Interviewer: The target is the Halobacterial output domain-containing protein, from Archaea.

Its sequence: MSQHQDNELEKTPGYTTETELVRRYDRPVKVSDAVTSTVTEAIDQWSELSTSPPLWEFVDADKLDGLFKTKANDDSTFRPSVEFNFQGCRVVVLYGPSIRVIIDRYP

The starting antibody Fv, numbered sequentially along each chain: VH: QVQLQQPGAELVKPGASVRLSCKASGYNFLSYNIYWVRQRPGQGLQSIGGIQPFTEIINFNERFKTKATLTVDKSSSIAYLQLNSLTSEDSAVYYCTRGIYEDPSIYFDYWGQGTLVTVSA VL: DIQMTQTTSSLSASLGDRVTISCRASQDIRNYLNWYQQKPDGTVKLLIYYTSNLHSGVSSRFSGSGSGTDYSLTIKNLEQEDIATYFCQQSVTTPATFGGGTKLEIK

Predicted structure:
């Protein structure tokens, strides 16, 4: 029938531009793993980034995971979020129907 | 009703430190970021930095990294800004405000009334 | 840091007038531009976020527009309560930076 409803388009997790990398992760997901995966892609894509110093020197992974597990996240009008710097990039983590990780290359 | 309560004024001597408080109520304190903004007399607004109260992850305006310390008391729902080695240039109104991320843009939806810090011998 | 410029530091208008307050960024801020009102008593509130979105409870007499580096706030049918200083603020980079403000007085 129609290939216009190709599931590959519905599975696209985010987008990448010259300055932004955005990825979405369906819950349940360990937020620290989502951030690691997104940062790894950014390091692979942008030559000014590297694995040293390590990502988790900049932020406490256990506390990050804890924020996005709280019962208070049931408030449909509020979304927990956090922002930090990684090697000059702005990293933003947002709660929602999926977990969104945004890396802005030139903040 | 979201409220951020700040004391009205602090009078401090040069060289001292002061710790400004911001008492949050009417919402889940641990879930929202708190930011601090300075306004010197007759001037505009200048961001100091923000803290996520549960994780205690901080993002600073680098100009304030040595002048200011951001902390929270989770159980009391209080955010703190400590200012060190005060000079007359630190005399200003200091606001706390709640930060909201929407479509990766931050905006400040509720503000405290501000604390006037006067640094005077 | 991104510099935000409001070249008009003060303006005077009559009740019922329409005014436009301008804001210019030192570089493209991709519509990540907010407007705040500071009353004479120091009280600050959000008016508009992301260039044109009216914050909950804000009068529809306020509107925002712009793109790239040039943004504006329009207030129509001026009322006595509109006496305030208006600040633009960019949210595309850290630190968030504000314009110098435009003080509005009613003749």
């Amino acid at each position: 029938m129609s290939q216009h409803q190709d599931n590959e388009l519905e599975k696209t997790p985010g987008y990448t531009t010259e300055t932004e990398l955005v990825r979405r992760y369906d819950r349940p997901v360990k937020v620290s793993d989502a951030v690691t995966s997104t940062v790894t892609e950014a390091i692979d894509q942008w030559s000014e980034l590297s694995t040293s110093p390590p990502l988790w020197e900049f932020v406490d992974a256990d506390k990050l995971d804890g924020l996005f597990k709280t019962k208070a996240n049931d408030d449909s009008t509020f979304r927990p979020s956090v922002e930090f710097n990684f090697q000059g990039c702005r990293v933003v983590v947002l709660y929602g129907p999926s977990i969104r990780v945004i890396i802005d290359r030139y903040p | 009703q979201v409220q951020l309560q700040q004391p009205g004024a602090e009078l401090v001597k040069p060289g001292a430190s002061v710790r400004l408080s911001c008492k949050a109520s009417g919402y889940n304190f641990l879930s929202y970021n708190i930011y601090w903004v300075r306004q010197r007399p007759g001037q505009g607004l200048q961001s100091i930095g923000g803290i996520q109260p549960f994780t205690e992850i901080i993002n600073f305006n680098e100009r304030f990294k040595t002048k200011a310390t951001l902390t929270v008391d989770k159980s009391s729902s209080i955010a703190y800004l400590q200012l060190n080695s005060l000079t007359s240039e630190d005399s200003a109104v200091y606001y706390c405000t709640r930060g909201i991320y929407e479509d990766p843009s931050i905006y400040f939806d509720y503000w405290g009334q501000g604390t006037l810090v006067t640094v005077s011998a | 840091d991104i510099q935000m410029t409001q070249t008009t530091s003060s303006l005077s208008a009559s009740l019922g007038d329409r005014v436009t307050i301008s804001c210019r960024a030192s570089q493209d801020i991709r519509n990540y531009l907010n407007w705040y009102q500071q009353k004479p008593d120091g009280t600050v509130k959000l008016l508009i976020y992301y260039t044109s979105n009216l914050h909950s409870g804000v009068s529809s007499r306020f509107s925002g527009s712009g793109s790239g580096t040039d943004y504006s706030l329009t207030i129509k049918n001026l009322e006595q309560e509109d006496i305030a200083t208006y600040f633009c603020q960019q949210s595309v980079t850290t630190p968030a930076t504000f314009g110098g403000g435009t003080k509005l007085e009613i003749k």

Designer: Every structure and outcome here is a model's prediction, not a laboratory measurement.

Interviewer: With H: and L: marking the binder's heavy and light chains, and target residues unprefixed, what does H:F54Y do?

Designer: It is predicted to be harmless, but no improvement. In CDR-H2, tyrosine rests against K63, G66 and L67 just as phenylalanine does, so the hydroxyl seems to add little on this helical patch. The starting design remains the running best.

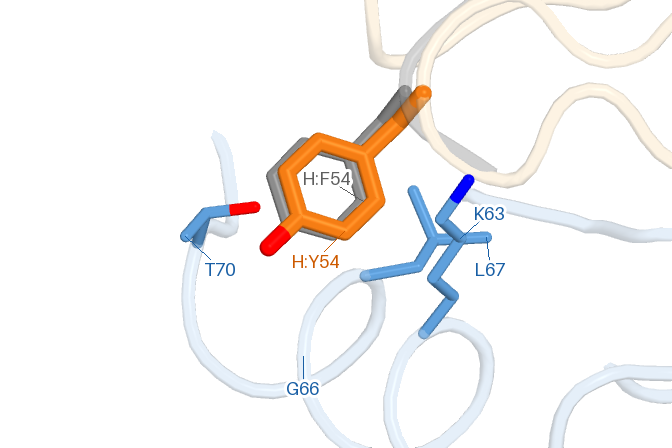
H:F54Y with target K63, G66, L67 and T70, showing the old side chain in gray, the new in orange and target residues in blue. Each close-up shows one of several predicted models, with close polar atoms joined by dashes; the text counts only contacts that most of the models share.

Interviewer: What about H:Y101Q, in CDR-H3?

Designer: The modelled interaction gets weaker. Tyrosine lies against V92 and L94, hydrophobic strand residues. Glutamine still reaches them, and S81 too, but the binder shifts, losing the hydrogen bond from H:N33 to the S81 backbone and the salt bridge from L:R30 to D104. A polar amide probably suits this surface less than a ring does.

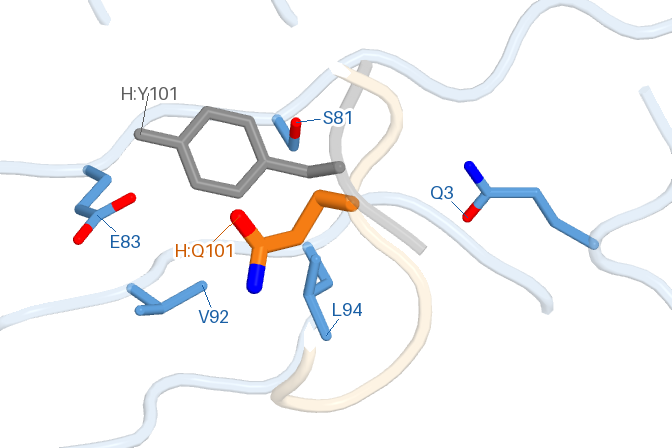
H:Y101Q with target S81, E83, V92 and L94.

Interviewer: And H:L30M, in CDR-H1?

Designer: Predicted binding is about the same. Leucine and methionine both only graze L67, so little appears to change. Leucine stays.

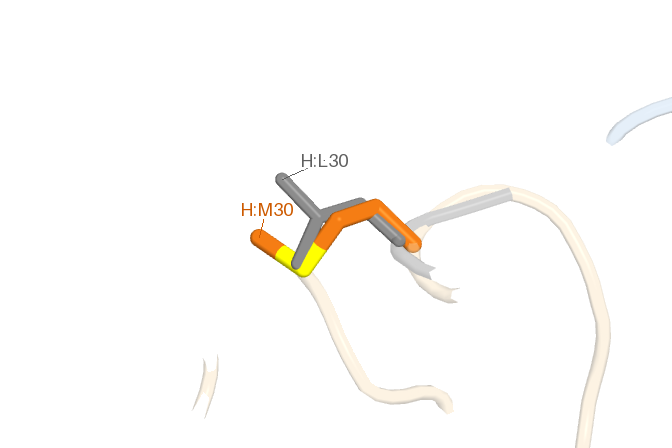
H:L30M, with no target residue near enough to draw.

Interviewer: How does H:F54K fare?

Designer: That design is expected to be a weaker binder. Phenylalanine covers K63, G66 and L67, whereas the lysine design cannot be placed reliably. Since tyrosine is tolerated, the cost plausibly comes from losing the ring or from bringing a positive charge near K63.

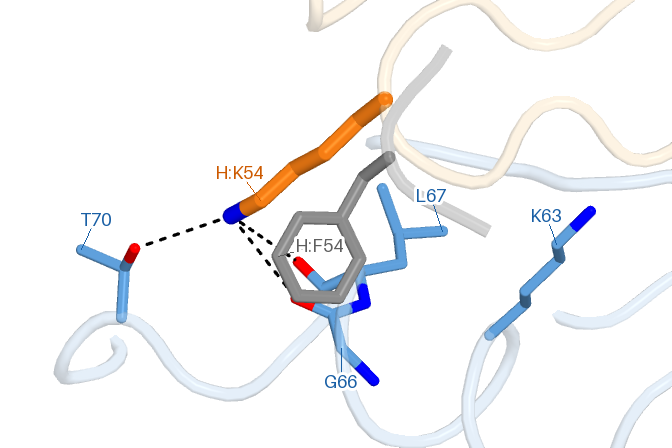
H:F54K with target K63, G66, L67 and T70.

Interviewer: What happens with H:I57K, in the same loop?

Designer: It gives a large predicted loss. Isoleucine sits against a hydrophobic cluster of V59, V82 and F84, and with lysine the model finds no convincing arrangement. Burying a charge among those side chains would be costly, which may be the reason.

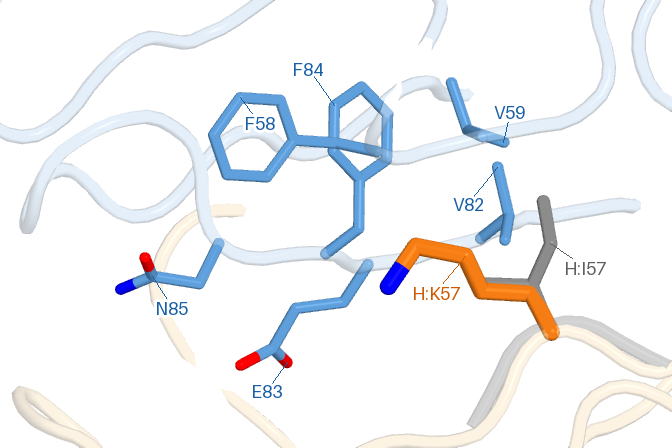
H:I57K, laid onto the earlier design's pose, with target V59, V82 and F84.

Interviewer: And L:T93Q, in CDR-L3?

Designer: The design is less likely to bind, by the model. Threonine contacts P107 at the end of the target chain. Glutamine is longer and may fit less neatly, but the placement is too uncertain to show what it does.

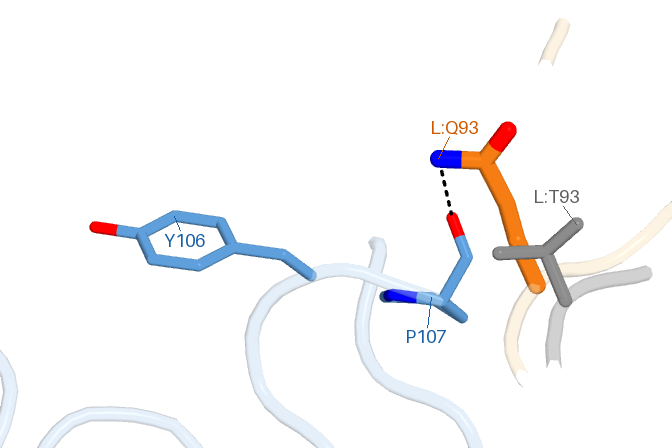
L:T93Q with target Y106 and P107.

Interviewer: What does H:I57L do?

Designer: The modelled interaction holds about level. Leucine keeps V59 and F84 but lets go of V82. H:N33 loses its hydrogen bonding to S81, while new hydrogen bonds join H:N59 to the E83 backbone and L:Q27 to Y106. Set beside lysine, this suggests hydrophobic character matters more here than exact shape. The starting design is still the running best.

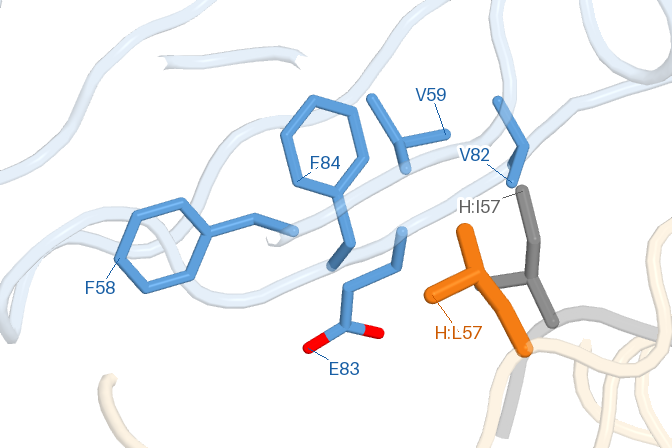
H:I57L with target V59, V82, E83 and F84.

Interviewer: What about L:Y32R, in CDR-L1?

Designer: It is predicted to be helpful, and this design becomes the running best. Tyrosine only brushes E20, and arginine has no consistent target partner in this design. The binder shifts, bringing H:I106 against R90 and taking H:Q52 off L67. A positive charge may suit the nearby acidic E20 and D104, but the contacts do not directly explain the gain.

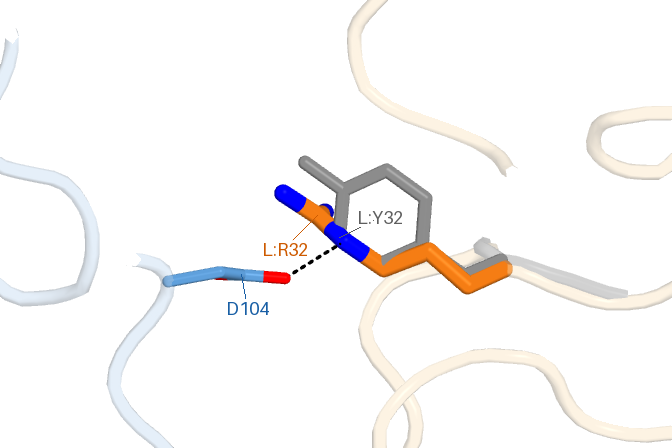
L:Y32R, with the old binder laid onto the new pose, and target D104.

Interviewer: With L:R32 carried forward, how does H:L30V fare?

Designer: The result is a predicted loss. Leucine has no stable target contact in the running best, and valine merely skims L67, while L:Q27 loses its packing against Y106. Given that methionine is tolerated, valine's branching close to the backbone might disturb the loop, though the local contacts leave the cause open.

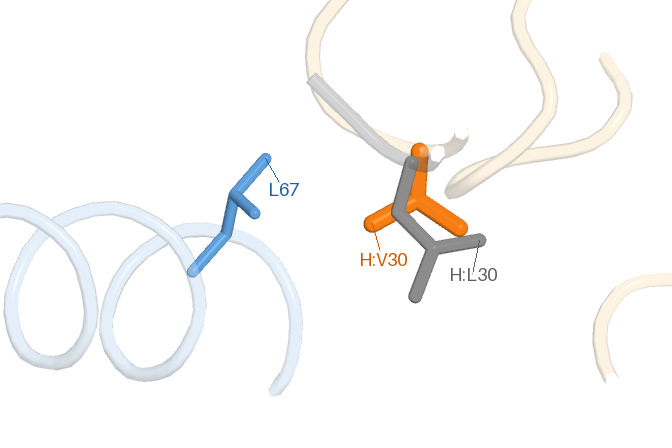
H:L30V, with the old binder laid onto the new pose, and target L67.

Interviewer: And H:Q52F, in CDR-H2?

Designer: That design is expected to be a much weaker binder. Glutamine rests against V82, but with phenylalanine no dependable binding geometry emerges. A rigid ring may be too bulky here, even beside a hydrophobic target residue.

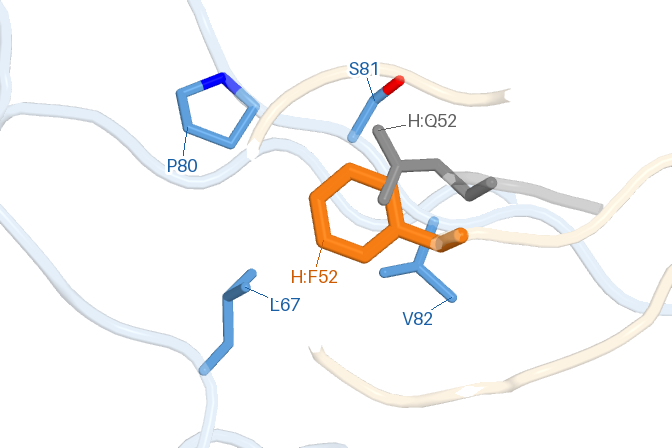
H:Q52F with target L67, P80, S81 and V82.

Interviewer: What happens with H:S31D, in CDR-H1?

Designer: There is no clear predicted change, so serine stays. Its packing against F78 gives way to aspartate's glancing contacts with K71, F78 and P80. The binder shifts and H:I106 leaves R90. No salt bridge with K71 appears to reward the new charge.

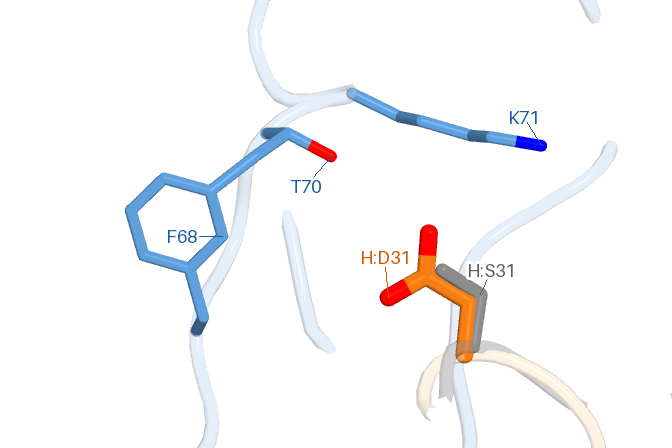
H:S31D, with the old binder laid onto the new pose, and target F68, T70 and K71.

Interviewer: What does H:Q52Y do?

Designer: It is predicted to be harmful, though less so than phenylalanine. Tyrosine keeps glutamine's contact with V82 and adds P80, so the contacts alone do not account for the loss. Both rings fall short, suggesting that this position prefers something slimmer, flexible and polar.

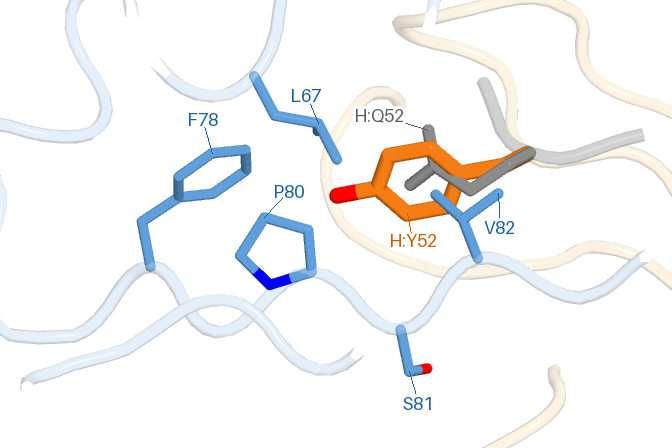
H:Q52Y with target L67, F78, P80, S81 and V82.

Interviewer: How about H:Y101F?

Designer: The modelled interaction gets stronger, and the substitution joins L:Y32R in the running best. Phenylalanine lies against V92, L94 and I102, as tyrosine does, and elsewhere H:D103 picks up a contact with target L9. Only the hydroxyl is removed. Taken with the glutamine result, this suggests that the patch favors a ring with no polar group to bury.

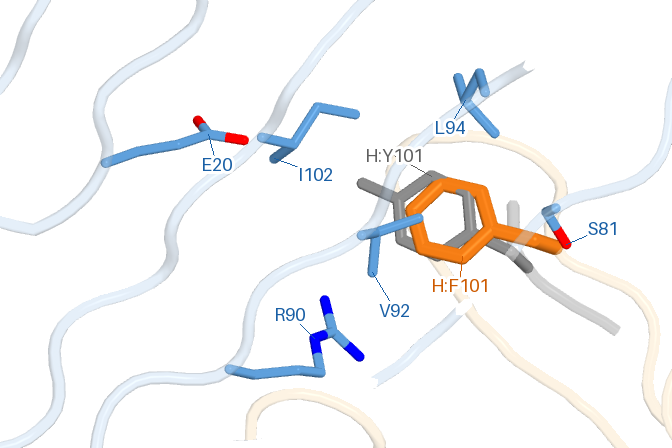
H:Y101F with target S81, V92, L94 and I102.

Interviewer: And H:P104I, also in CDR-H3?

Designer: This design is more likely to bind, by the model, and takes over as the running best. Proline makes no lasting target contact. Isoleucine settles against target I102 and D104, and its backbone hydrogen-bonds to R90. The binder shifts too: H:S31 meets P80, H:Q52 regains L67 and H:N59 hydrogen-bonds to the E83 backbone, while H:I57 leaves V59, K63 and L64. The gain may come from the added packing, from freeing the loop of proline's constraint, or from both.

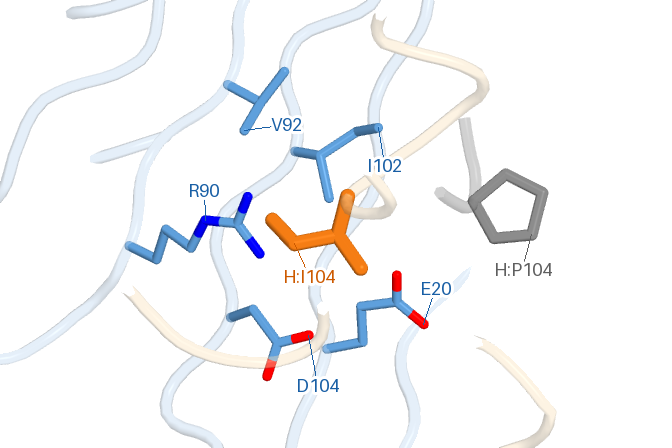
H:P104I, with the old binder laid onto the new pose, and target R90, V92, I102 and D104.

Interviewer: On that design, what does H:S31G do?

Designer: It is predicted to be harmless, without displacing the running best. Serine's packing against F78 and P80 is replaced by a hydrogen bond between the glycine and S81 backbones. Next door, H:Y32 gains contact with F78 and a hydrogen bond to the R79 backbone. The exchanges seem to balance.

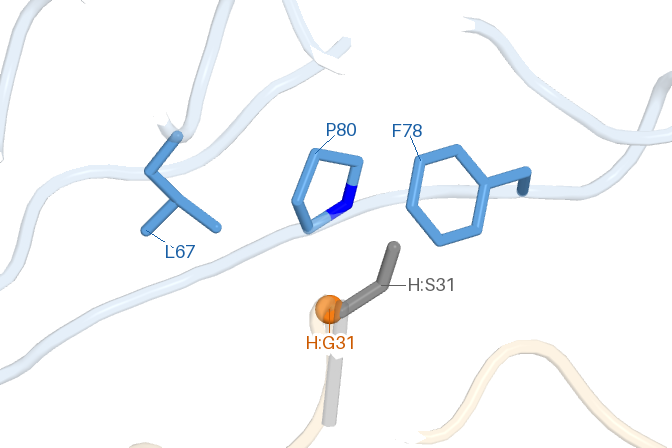
H:S31G with target L67, F78 and P80.

Interviewer: What about H:I100Y, in CDR-H3?

Designer: Expected binding hardly moves, so isoleucine stays. It has no regular target partner, and tyrosine only just reaches R79, probably too lightly for the extra bulk to count.

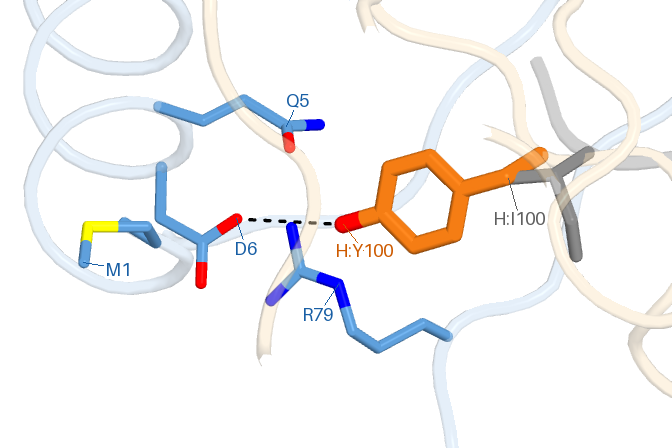
H:I100Y with target M1, Q5, D6 and R79.

Interviewer: And L:I29W, in CDR-L1?

Designer: It is neither a predicted gain nor a loss, and is not kept. Isoleucine grazes Y106, while tryptophan makes no persistent target contact. Neither side chain seems to contribute much directly.

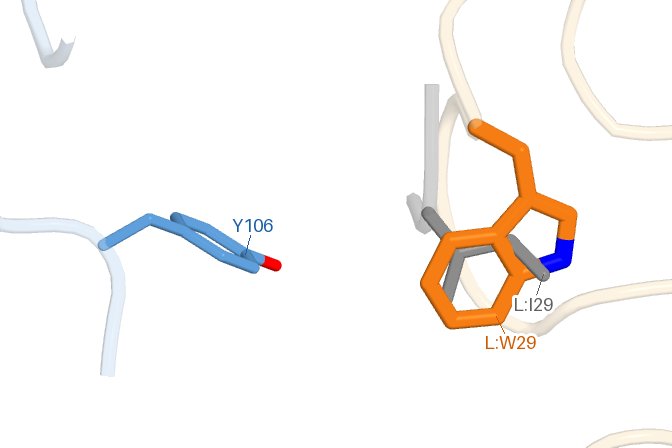
L:I29W with target Y106.

Interviewer: Which design is best overall?

Designer: The one carrying L:Y32R, H:Y101F and H:P104I. It is expected to be a much stronger binder than the start, and its interface is predicted with confidence.

Its sequence: VH: QVQLQQPGAELVKPGASVRLSCKASGYNFLSYNIYWVRQRPGQGLQSIGGIQPFTEIINFNERFKTKATLTVDKSSSIAYLQLNSLTSEDSAVYYCTRGIFEDISIYFDYWGQGTLVTVSA VL: DIQMTQTTSSLSASLGDRVTISCRASQDIRNRLNWYQQKPDGTVKLLIYYTSNLHSGVSSRFSGSGSGTDYSLTIKNLEQEDIATYFCQQSVTTPATFGGGTKLEIK

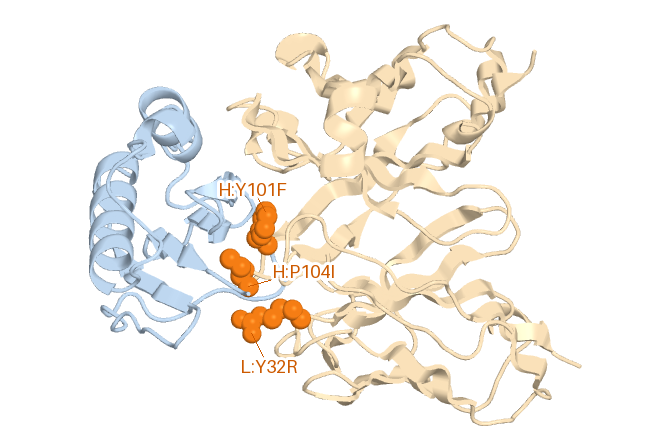
The whole final complex, with the target pale blue, the binder pale orange and the side chains of L:Y32R, H:Y101F and H:P104I as orange spheres.

Interviewer: So what does this target want from a binder?

Designer: The predictions favor nonpolar CDR-H3 side chains against the target's strands: phenylalanine at H:101 on V92 and L94, and isoleucine at H:104 on I102. In CDR-H2, they favor an aromatic ring at H:54 against G66 and L67, isoleucine or leucine at H:57, and glutamine at H:52 beside L67 and V82.

Polar contacts surround that packing in the final model. H:N33 hydrogen-bonds to the S81 backbone, H:Y35 and L:T94 to E83, and the backbones of H:I104, L:S91 and L:V92 to R90. CDR-L1 arginines meet the acidic residues, with L:R30 pairing with D104 and L:R32 now forming a salt bridge with E20. Target Y106 is cradled by light-chain residues including L:Q27, L:V92 and L:T93. Most of these positions are never varied, so their individual worth is uncertain.

The predictions argue against lysine at H:54 or H:57, phenylalanine or tyrosine at H:52, glutamine at H:101 or L:93, and valine at H:30. Larger rings at H:100 and L:29, which hardly reach the target, bring no predicted benefit.